Editing an antibody Fv against an ArsR family regulator

The target is an ArsR family transcriptional regulator from the Bacteroidota/Chlorobiota group: MNLRIATEIGKCLSNKIRFQILEWLKEPEKHFPPHETLKHFNDGVCVTYIQEKTGLSQSTISTYLTNMEKCGLLISTRHGKWSYLKRNEATIKAFTEYLT

The starting Fv, numbered sequentially along each chain: VH: QVQLVQSGAEVKKPGASVKVSCKASGYTEDSYRISWVRQAPGQGIEWMGWINYEIGEANYAQKVQGRVTMTTDRSTSTAYMDLRSLRSDDTAVYYCARYFFVPDPETGRMIRMLVWGQGTTVTVSS VL: DVVMTQSPLSLPVTLGQPASISCRSSQSFVDDEGDLFINWFQQRPGQSPRRLIYKVSYRSSGVPDRFSGSGSGTDFTLKISRVEAEDVGFYYCMQRNFDALTFGGGTKVEIK

Predicted complex (target, then binder):
Amino acid sequence: MNLRIATEIGKCLSNKIRFQILEWLKEPEKHFPPHETLKHFNDGVCVTYIQEKTGLSQSTISTYLTNMEKCGLLISTRHGKWSYLKRNEATIKAFTEYLT
Amino acid sequence: QVQLVQSGAEVKKPGASVKVSCKASGYTEDSYRISWVRQAPGQGIEWMGWINYEIGEANYAQKVQGRVTMTTDRSTSTAYMDLRSLRSDDTAVYYCARYFFVPDPETGRMIRMLVWGQGTTVTVSS
Amino acid sequence: DVVMTQSPLSLPVTLGQPASISCRSSQSFVDDEGDLFINWFQQRPGQSPRRLIYKVSYRSSGVPDRFSGSGSGTDFTLKISRVEAEDVGFYYCMQRNFDALTFGGGTKVEIK
């Protein structure tokens, strides 16, 4: 973790909805309906569930989640055609340690 | 308790505009989309569009594109639907609607609950 | 654009008898978890619509079990096993995709 990477994470988290997505993903089962196909949240939450809860257009949620993945806050996993997003706890830990 | 409260009934002449408000009460952080629909007398429900009041993103149904503007005021948790160039076939009850994510009281699992406003009657007559 | 076609438009029924309402979508929407966003709404005279059924077949809280939903692909059905007087009103199917809501034309249920 260096100043440049920490700055990009800070820019990403300056948006309330992107911050809220990280918060929900701490405990997906408390915030999202059960998955119908995957049956678990081990690889995070599908993009469509996140889009629905945020109320964003498909293009906007895609941009938000791509930005969060690129800055290292999220990990994307594909099962077939579909993407699931979870927290990158290593990056989140490194960021909080960098600030303290 | 989550509620959507709309502004009162309006009577307008053709060519005028109307602005309907929809205020959310019962605080929530987890859904920012407010949808607008209308129902003409004796007719079905017609979707008009939605706005995300957190970021101001809007999407309009093609039938009303160019005549409708949806806006928000985040400080008051209020959404607005402004319909211009009114015609007699715009006479309808206008509803705002919003999804909320709440636990199912029986299972505890998250479910989507759609809540409607009480409706705003707009009458357009010459 | 997606079109939702309901039938019948008017459904006179006898108290205690079953009722069935059909809804056909011009396109099927399946999200990335295989969910179908088909909802059924009831609107009693002078009231706002309320949701009866979501995700094709799941009853909303407080909805009597005489209401059931079924279907797949583009064809969906709402059934009332025994119609009661309080069931009079309009019924709508609705399909949600990522960015839009599409309603069927409605079915008026009335006691004959």

All structures and effects are computed, from comparisons of predicted interfaces, rather than measured.

The first step changes VL aspartate 32 to lysine and VL glutamate 33 to leucine. Predicted binding falls relative to the starting design, our reference. In CDR-L1, Asp32 loses its hydrogen bond to target Thr48. Glu33 hydrogen-bonds to the target's Glu36–Leu38 backbone and Tyr84, which a leucine side chain cannot do.

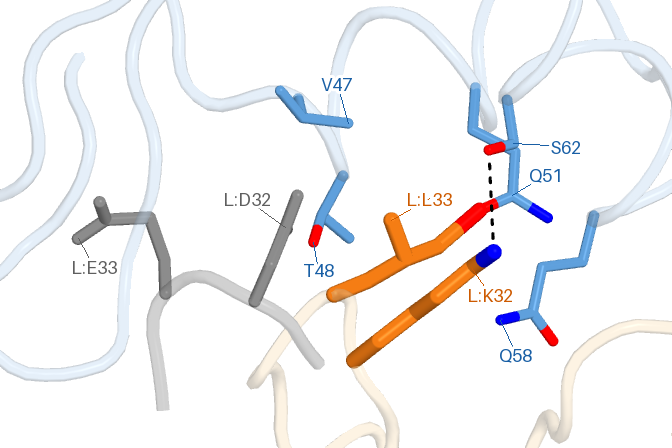
VL aspartate 32 to lysine and glutamate 33 to leucine near target Thr48 and Gln51, with old side chains gray, new ones orange and target residues blue. In every panel, a dashed line is a polar contact in that particular model; the text counts only contacts that most of the models share.

Next come VH glutamate 57 to leucine, VL tyrosine 58 to glutamate and VL phenylalanine 98 to leucine. A large predicted impairment follows, with no reliable pose. In the reference, VH Glu57 in CDR-H2 hydrogen-bonds to target Ser57 and Thr60, and VL Phe98 in CDR-L3 rests against target Thr48, Gln51 and Gln58. Either loss could matter.

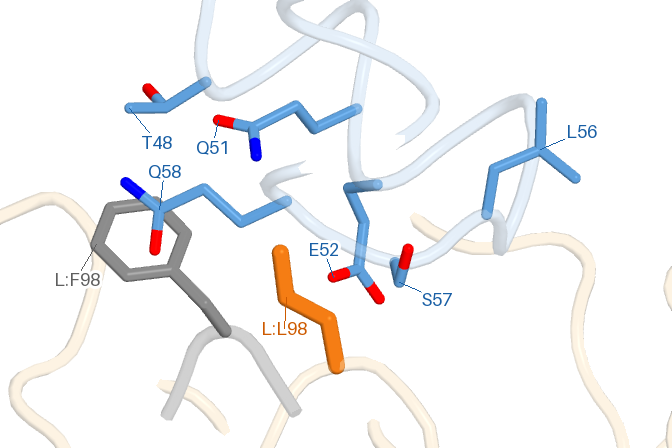
VL phenylalanine 98 to leucine, with target Thr48, Gln51 and Gln58.

In CDR-H1, VH glutamate 29 to asparagine, serine 31 to aspartate and arginine 33 to lysine lower predicted affinity sharply. The complex cannot be placed with confidence. Arg33 normally hydrogen-bonds to the backbone of target Gly55 and Leu56, which lysine may bridge less well, and Glu29 pairs with target Lys16.

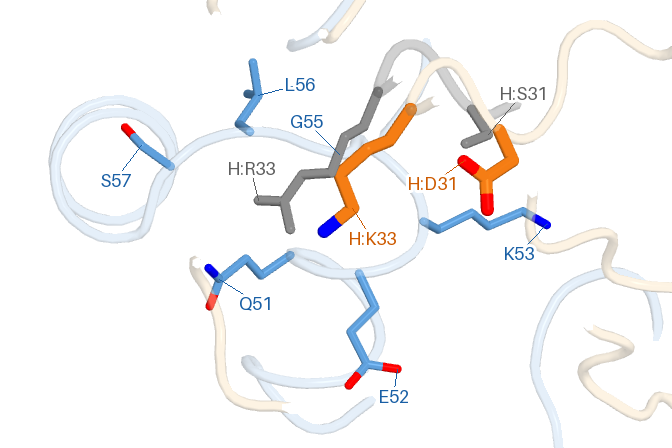
VH arginine 33 to lysine and serine 31 to aspartate, with target Lys53, Gly55 and Leu56.

Introducing VH isoleucine 111 to threonine and VL aspartate 35 to tyrosine increases predicted affinity, making this the reference. Thr111 in CDR-H3 only grazes target Pro33, and Tyr35 makes no lasting contact. Asp35 had hydrogen-bonded to target Tyr49 but sat near target Glu36, so relief of charge repulsion may outweigh the lost bond.

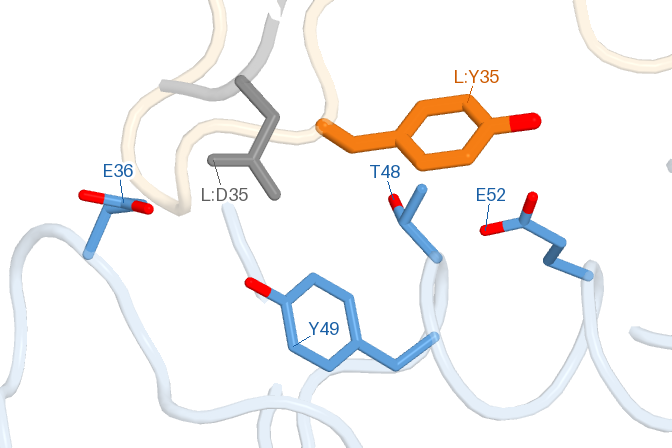
VL aspartate 35 to tyrosine, with target Glu36 and Tyr49.

Now take VH serine 31 to glycine, VL aspartate 32 to serine and VL glutamate 33 to aspartate. They help modelled binding and are carried forward. Gly31 gives up a hydrogen bond to target Glu52, while Ser32 bonds to target Thr48 and nestles against Cys46 and Trp82. The shorter Asp33 still reaches the target's Glu36–Thr37 backbone and trades a bond to Tyr84 for one to Tyr49. Small polar residues seem to suit this spot.

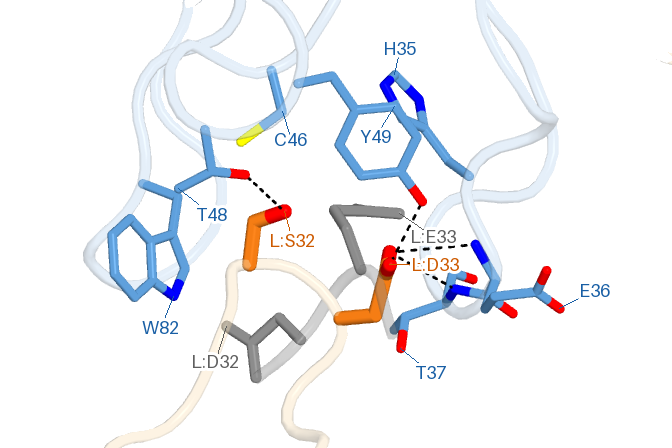
VL glutamate 33 to aspartate and aspartate 32 to serine, with target Glu36, Thr48, Tyr49 and Trp82.

What VH tyrosine 32 to threonine, VL aspartate 33 to glutamate and VL phenylalanine 98 to valine do to predicted binding is reduce it greatly. Glu33 recovers its earlier hydrogen bonds, but Thr32 only skims target Thr54. Val98 keeps target Gln58 while losing Thr48, Gln51 and Trp82, suggesting it is too small to replace the ring.

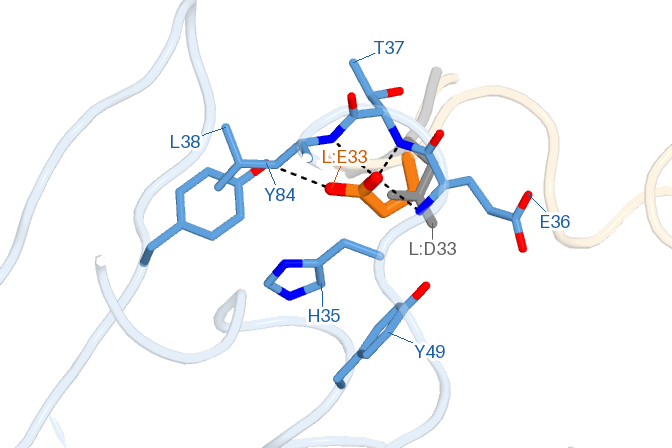
VL aspartate 33 to glutamate, with target Glu36, Thr37 and Tyr84.

With VH arginine 112 to tyrosine and VL tyrosine 58 to asparagine, computed binding drops steeply. Tyr112 in CDR-H3 still lies against target Pro33 but cannot replace the salt bridge to Glu52. In CDR-L2, Asn58 loses the tyrosine's hydrogen bond and packing with target Glu36. Two target carboxylates thus lose a partner together.

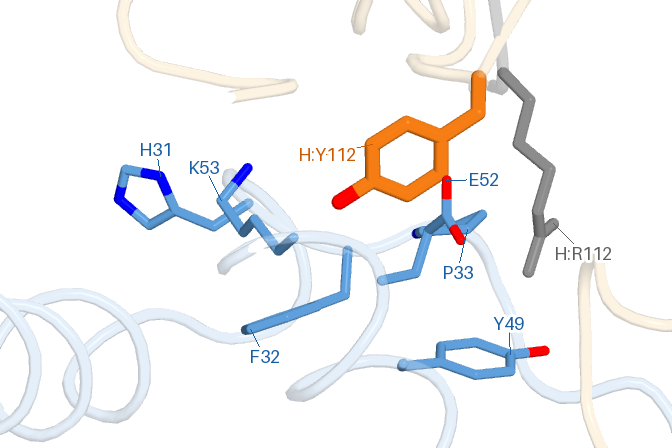
VH arginine 112 to tyrosine, with target Pro33 and Glu52.

The next step is VL phenylalanine 29 to leucine, serine 32 to aspartate and phenylalanine 98 to glutamine. The predicted result is impairment. Position 29 stays clear of the target. Asp32 gains a salt bridge to target Lys81 but loses Thr48, and Gln98 retains only packing against target Gln51. The new ion pair apparently cannot cover the losses.

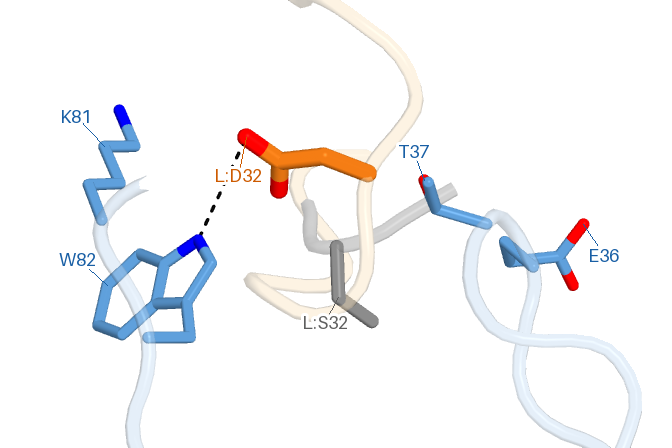
VL serine 32 to aspartate near target Lys81 and Trp82, with the old binder superposed on the new pose.

VH tyrosine 32 to glutamine and VH tyrosine 99 to phenylalanine raise predicted affinity, and the variant becomes the reference. Gln32 merely brushes target Thr54, where the tyrosine packed, and Phe99 in CDR-H3 loses contact with target Glu52. These thinner contacts do not explain the gain.

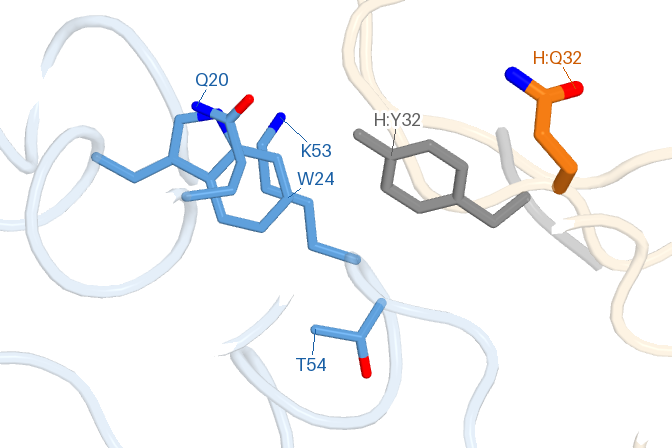
VH tyrosine 32 to glutamine, with target Lys53 and Thr54.

Introducing VH glycine 31 to isoleucine, VH isoleucine 55 to valine and VL serine 32 to aspartate greatly decreases predicted affinity. Val55 still meets target Leu56, but Asp32 leaves target Trp82. Ile31 packs against target Ile17, Gln20, Trp24 and Thr54, yet the glycine's backbone bond to Lys53 goes, as does VH Glu29's packing. The added bulk may displace CDR-H1.

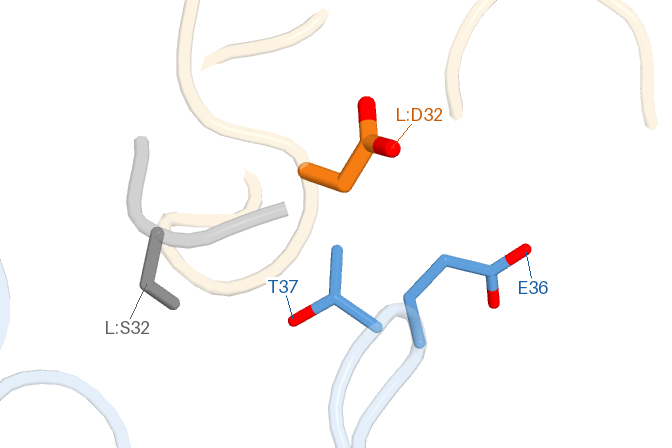
VL serine 32 to aspartate near target Glu36 and Thr37, with the old binder superposed on the new pose.

Consider VH glutamate 57 to leucine, VH phenylalanine 101 to aspartate and VL phenylalanine 37 to tyrosine. They badly hurt modelled binding, leaving no trustworthy pose. Both phenylalanines lie against target Glu52 in the reference, and Phe101 also covers target Phe32, Pro33 and Lys53. Aspartate there would exchange a hydrophobic ring for likely repulsion, on top of losing Glu57's hydrogen bonds.

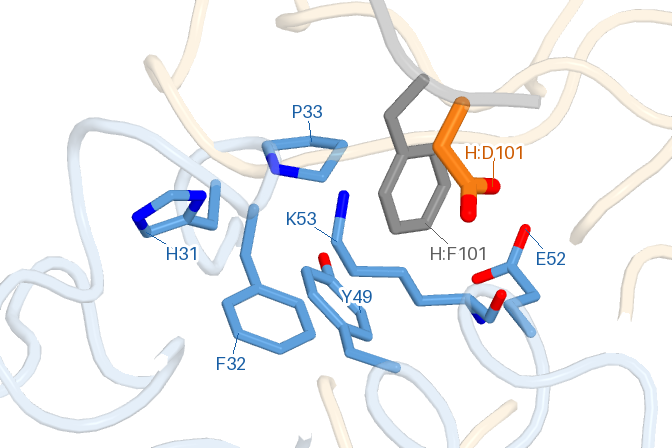
VH phenylalanine 101 to aspartate, superposed on the reference pose, with target Phe32, Pro33 and Glu52.

VL aspartate 33 to asparagine and VL aspartate 99 to tyrosine reduce predicted binding substantially. Asn33 abandons target Glu36 and Tyr49 for Trp82, while Tyr99 in CDR-L3 still touches target Gln58 but loses the bond to its backbone. Carboxylates accept hydrogen bonds well from backbone amides, which may be why both sites suit aspartate.

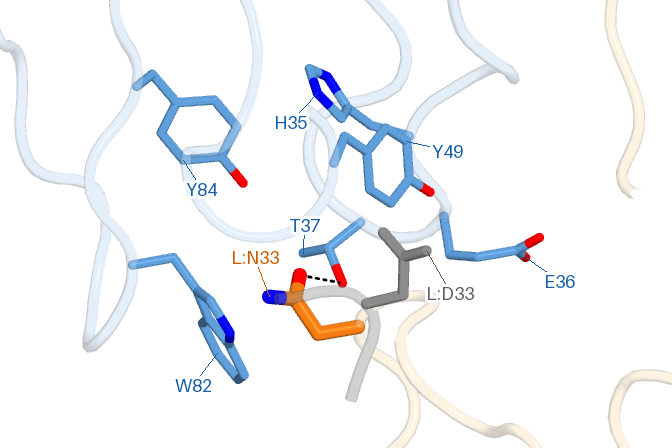
VL aspartate 33 to asparagine, with target Glu36, Tyr49 and Trp82.

After VH asparagine 52 to serine and VL valine 30 to isoleucine, modelled binding moves downward. VL position 30 is peripheral either way. Asn52 in CDR-H2 hydrogen-bonds to the backbone of target Thr54 and Gly55, and serine, probably too short, makes only glancing contact.

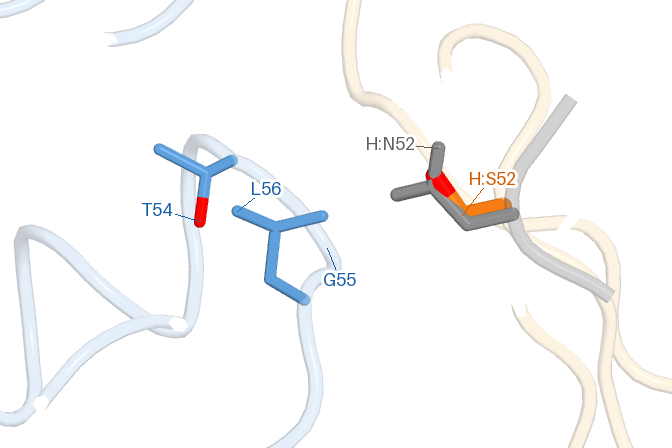
VH asparagine 52 to serine, with target Thr54, Gly55 and Leu56.

The binder next takes VH glutamate 57 to threonine and VL tyrosine 58 to lysine. Severe impairment is predicted. Lys58 forms a salt bridge with target Glu36, but Thr57 loses every bond to target Ser57 and Thr60. Polarity alone seems insufficient without glutamate's reach and charge.

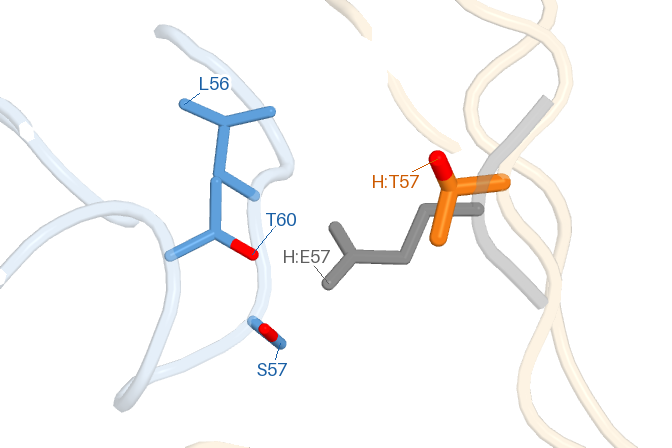
VH glutamate 57 to threonine, with target Ser57 and Thr60.

VH aspartate 30 to glutamine, VH isoleucine 55 to leucine and VL aspartate 99 to tyrosine lower computed affinity drastically. No dependable pose emerges. The edits remove Asp30's salt bridge to target Lys53 and the carboxylate that bonds to target Gln58's backbone, and reshape the side chain against target Leu56. Their shares cannot be separated.

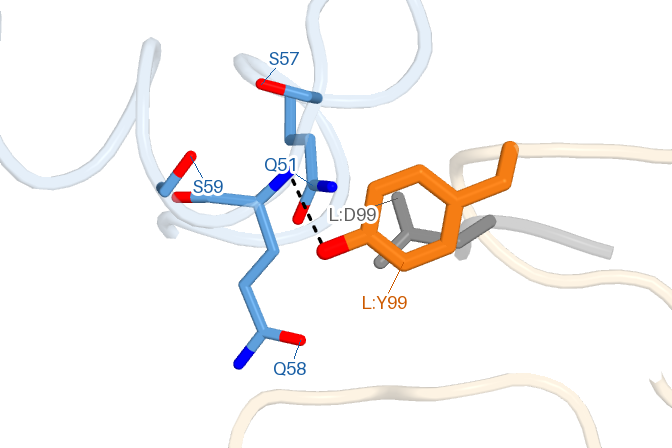
VL aspartate 99 to tyrosine, with target Ser57 and Gln58.

Introducing VH glutamate 29 to valine and VH arginine 112 to tyrosine decreases predicted affinity steeply. Val29 loses target Trp24, His31 and Lys53, and neighboring VH Asp30 and Gly31 also release Lys53. Tyr112 touches target Glu52 without pairing with its charge. Both of these adjacent target residues lose their salt bridges, a plausible cause.

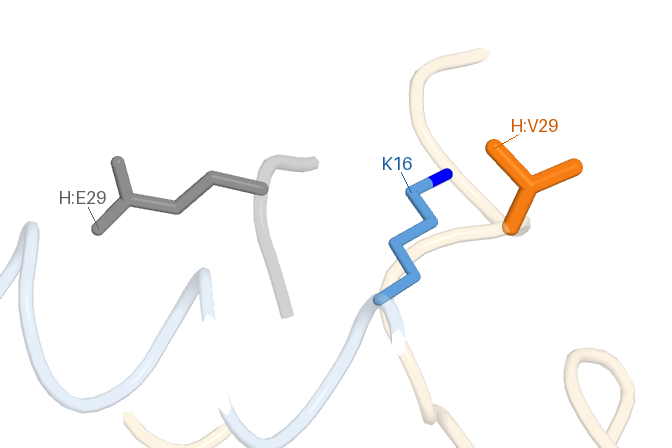
VH glutamate 29 to valine near target Lys16, with the old binder superposed on the new pose.

Then there are VH glutamate 57 to tryptophan and VL aspartate 33 to leucine. They hurt predicted binding severely, and the pose becomes uncertain. Each puts a hydrophobic group where a carboxylate bonded to target backbone, at Ser57 and Glu36 respectively, probably leaving those amides unsatisfied.

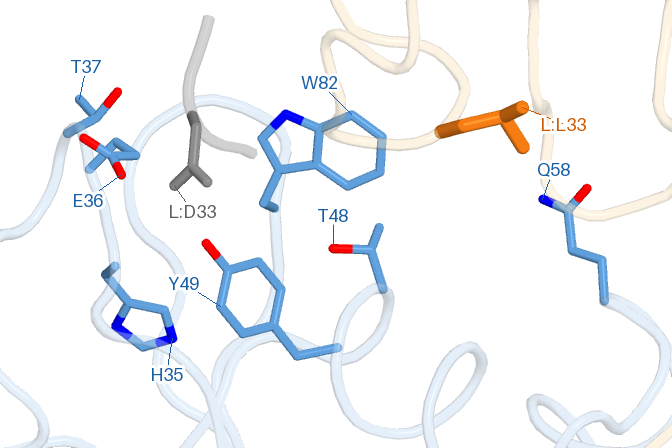
VL aspartate 33 to leucine, superposed on the reference pose, with target Glu36, Thr37 and Tyr49.

VL aspartate 31 to glutamate, arginine 96 to leucine and aspartate 99 to tyrosine greatly reduce modelled binding. Glu31 loses a backbone hydrogen bond to target Trp82, Leu96 removes a positive charge near target Glu52, and Tyr99 again misses target Gln58's backbone. Every variant carrying VL Tyr99 fares badly, though it is never tried alone.

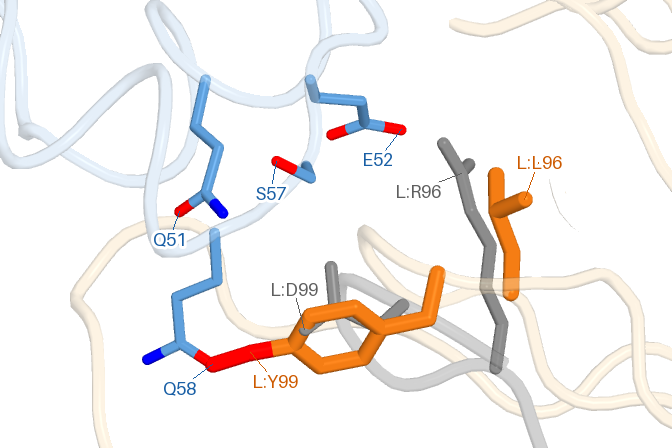
VL aspartate 99 to tyrosine and arginine 96 to leucine, with target Glu52, Ser57 and Gln58.

The best design carries VH Gly31, Gln32, Phe99 and Thr111 with VL Ser32, Asp33 and Tyr35. It has a confidently modelled interface and is predicted to bind far better than the start: VH: QVQLVQSGAEVKKPGASVKVSCKASGYTEDGQRISWVRQAPGQGIEWMGWINYEIGEANYAQKVQGRVTMTTDRSTSTAYMDLRSLRSDDTAVYYCARFFFVPDPETGRMTRMLVWGQGTTVTVSS VL: DVVMTQSPLSLPVTLGQPASISCRSSQSFVDSDGYLFINWFQQRPGQSPRRLIYKVSYRSSGVPDRFSGSGSGTDFTLKISRVEAEDVGFYYCMQRNFDALTFGGGTKVEIK

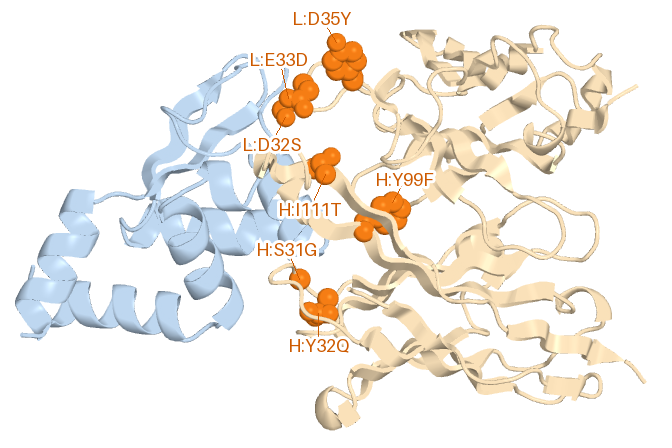
The whole final complex, target pale blue and binder pale orange, with side chains that differ from the start as orange spheres.

Because the edits come in groups, individual preferences are inferences. The predictions favor hydrogen bonds to the target's exposed backbone: VH Arg33 and Asn52 along target Thr54–Leu56, and carboxylates at VH 57, VL 99 and VL 33 for target Ser57, Gln58 and Glu36. They favor complementary charge, with VH Glu29 and Asp30 at target Lys53 and VH Arg112 at target Glu52. Aromatic rings suit VH 101, over target Phe32 and Pro33, VL 98, against target Thr48 and Gln51, and VL 58, beside target Glu36. Small residues suit VH 31 and VL 32, and a neutral one VL 35. They disfavor replacing the anchoring carboxylates with hydrophobic or neutral polar side chains, shrinking VL Phe98, and trading established hydrogen bonds for extra packing or a new salt bridge.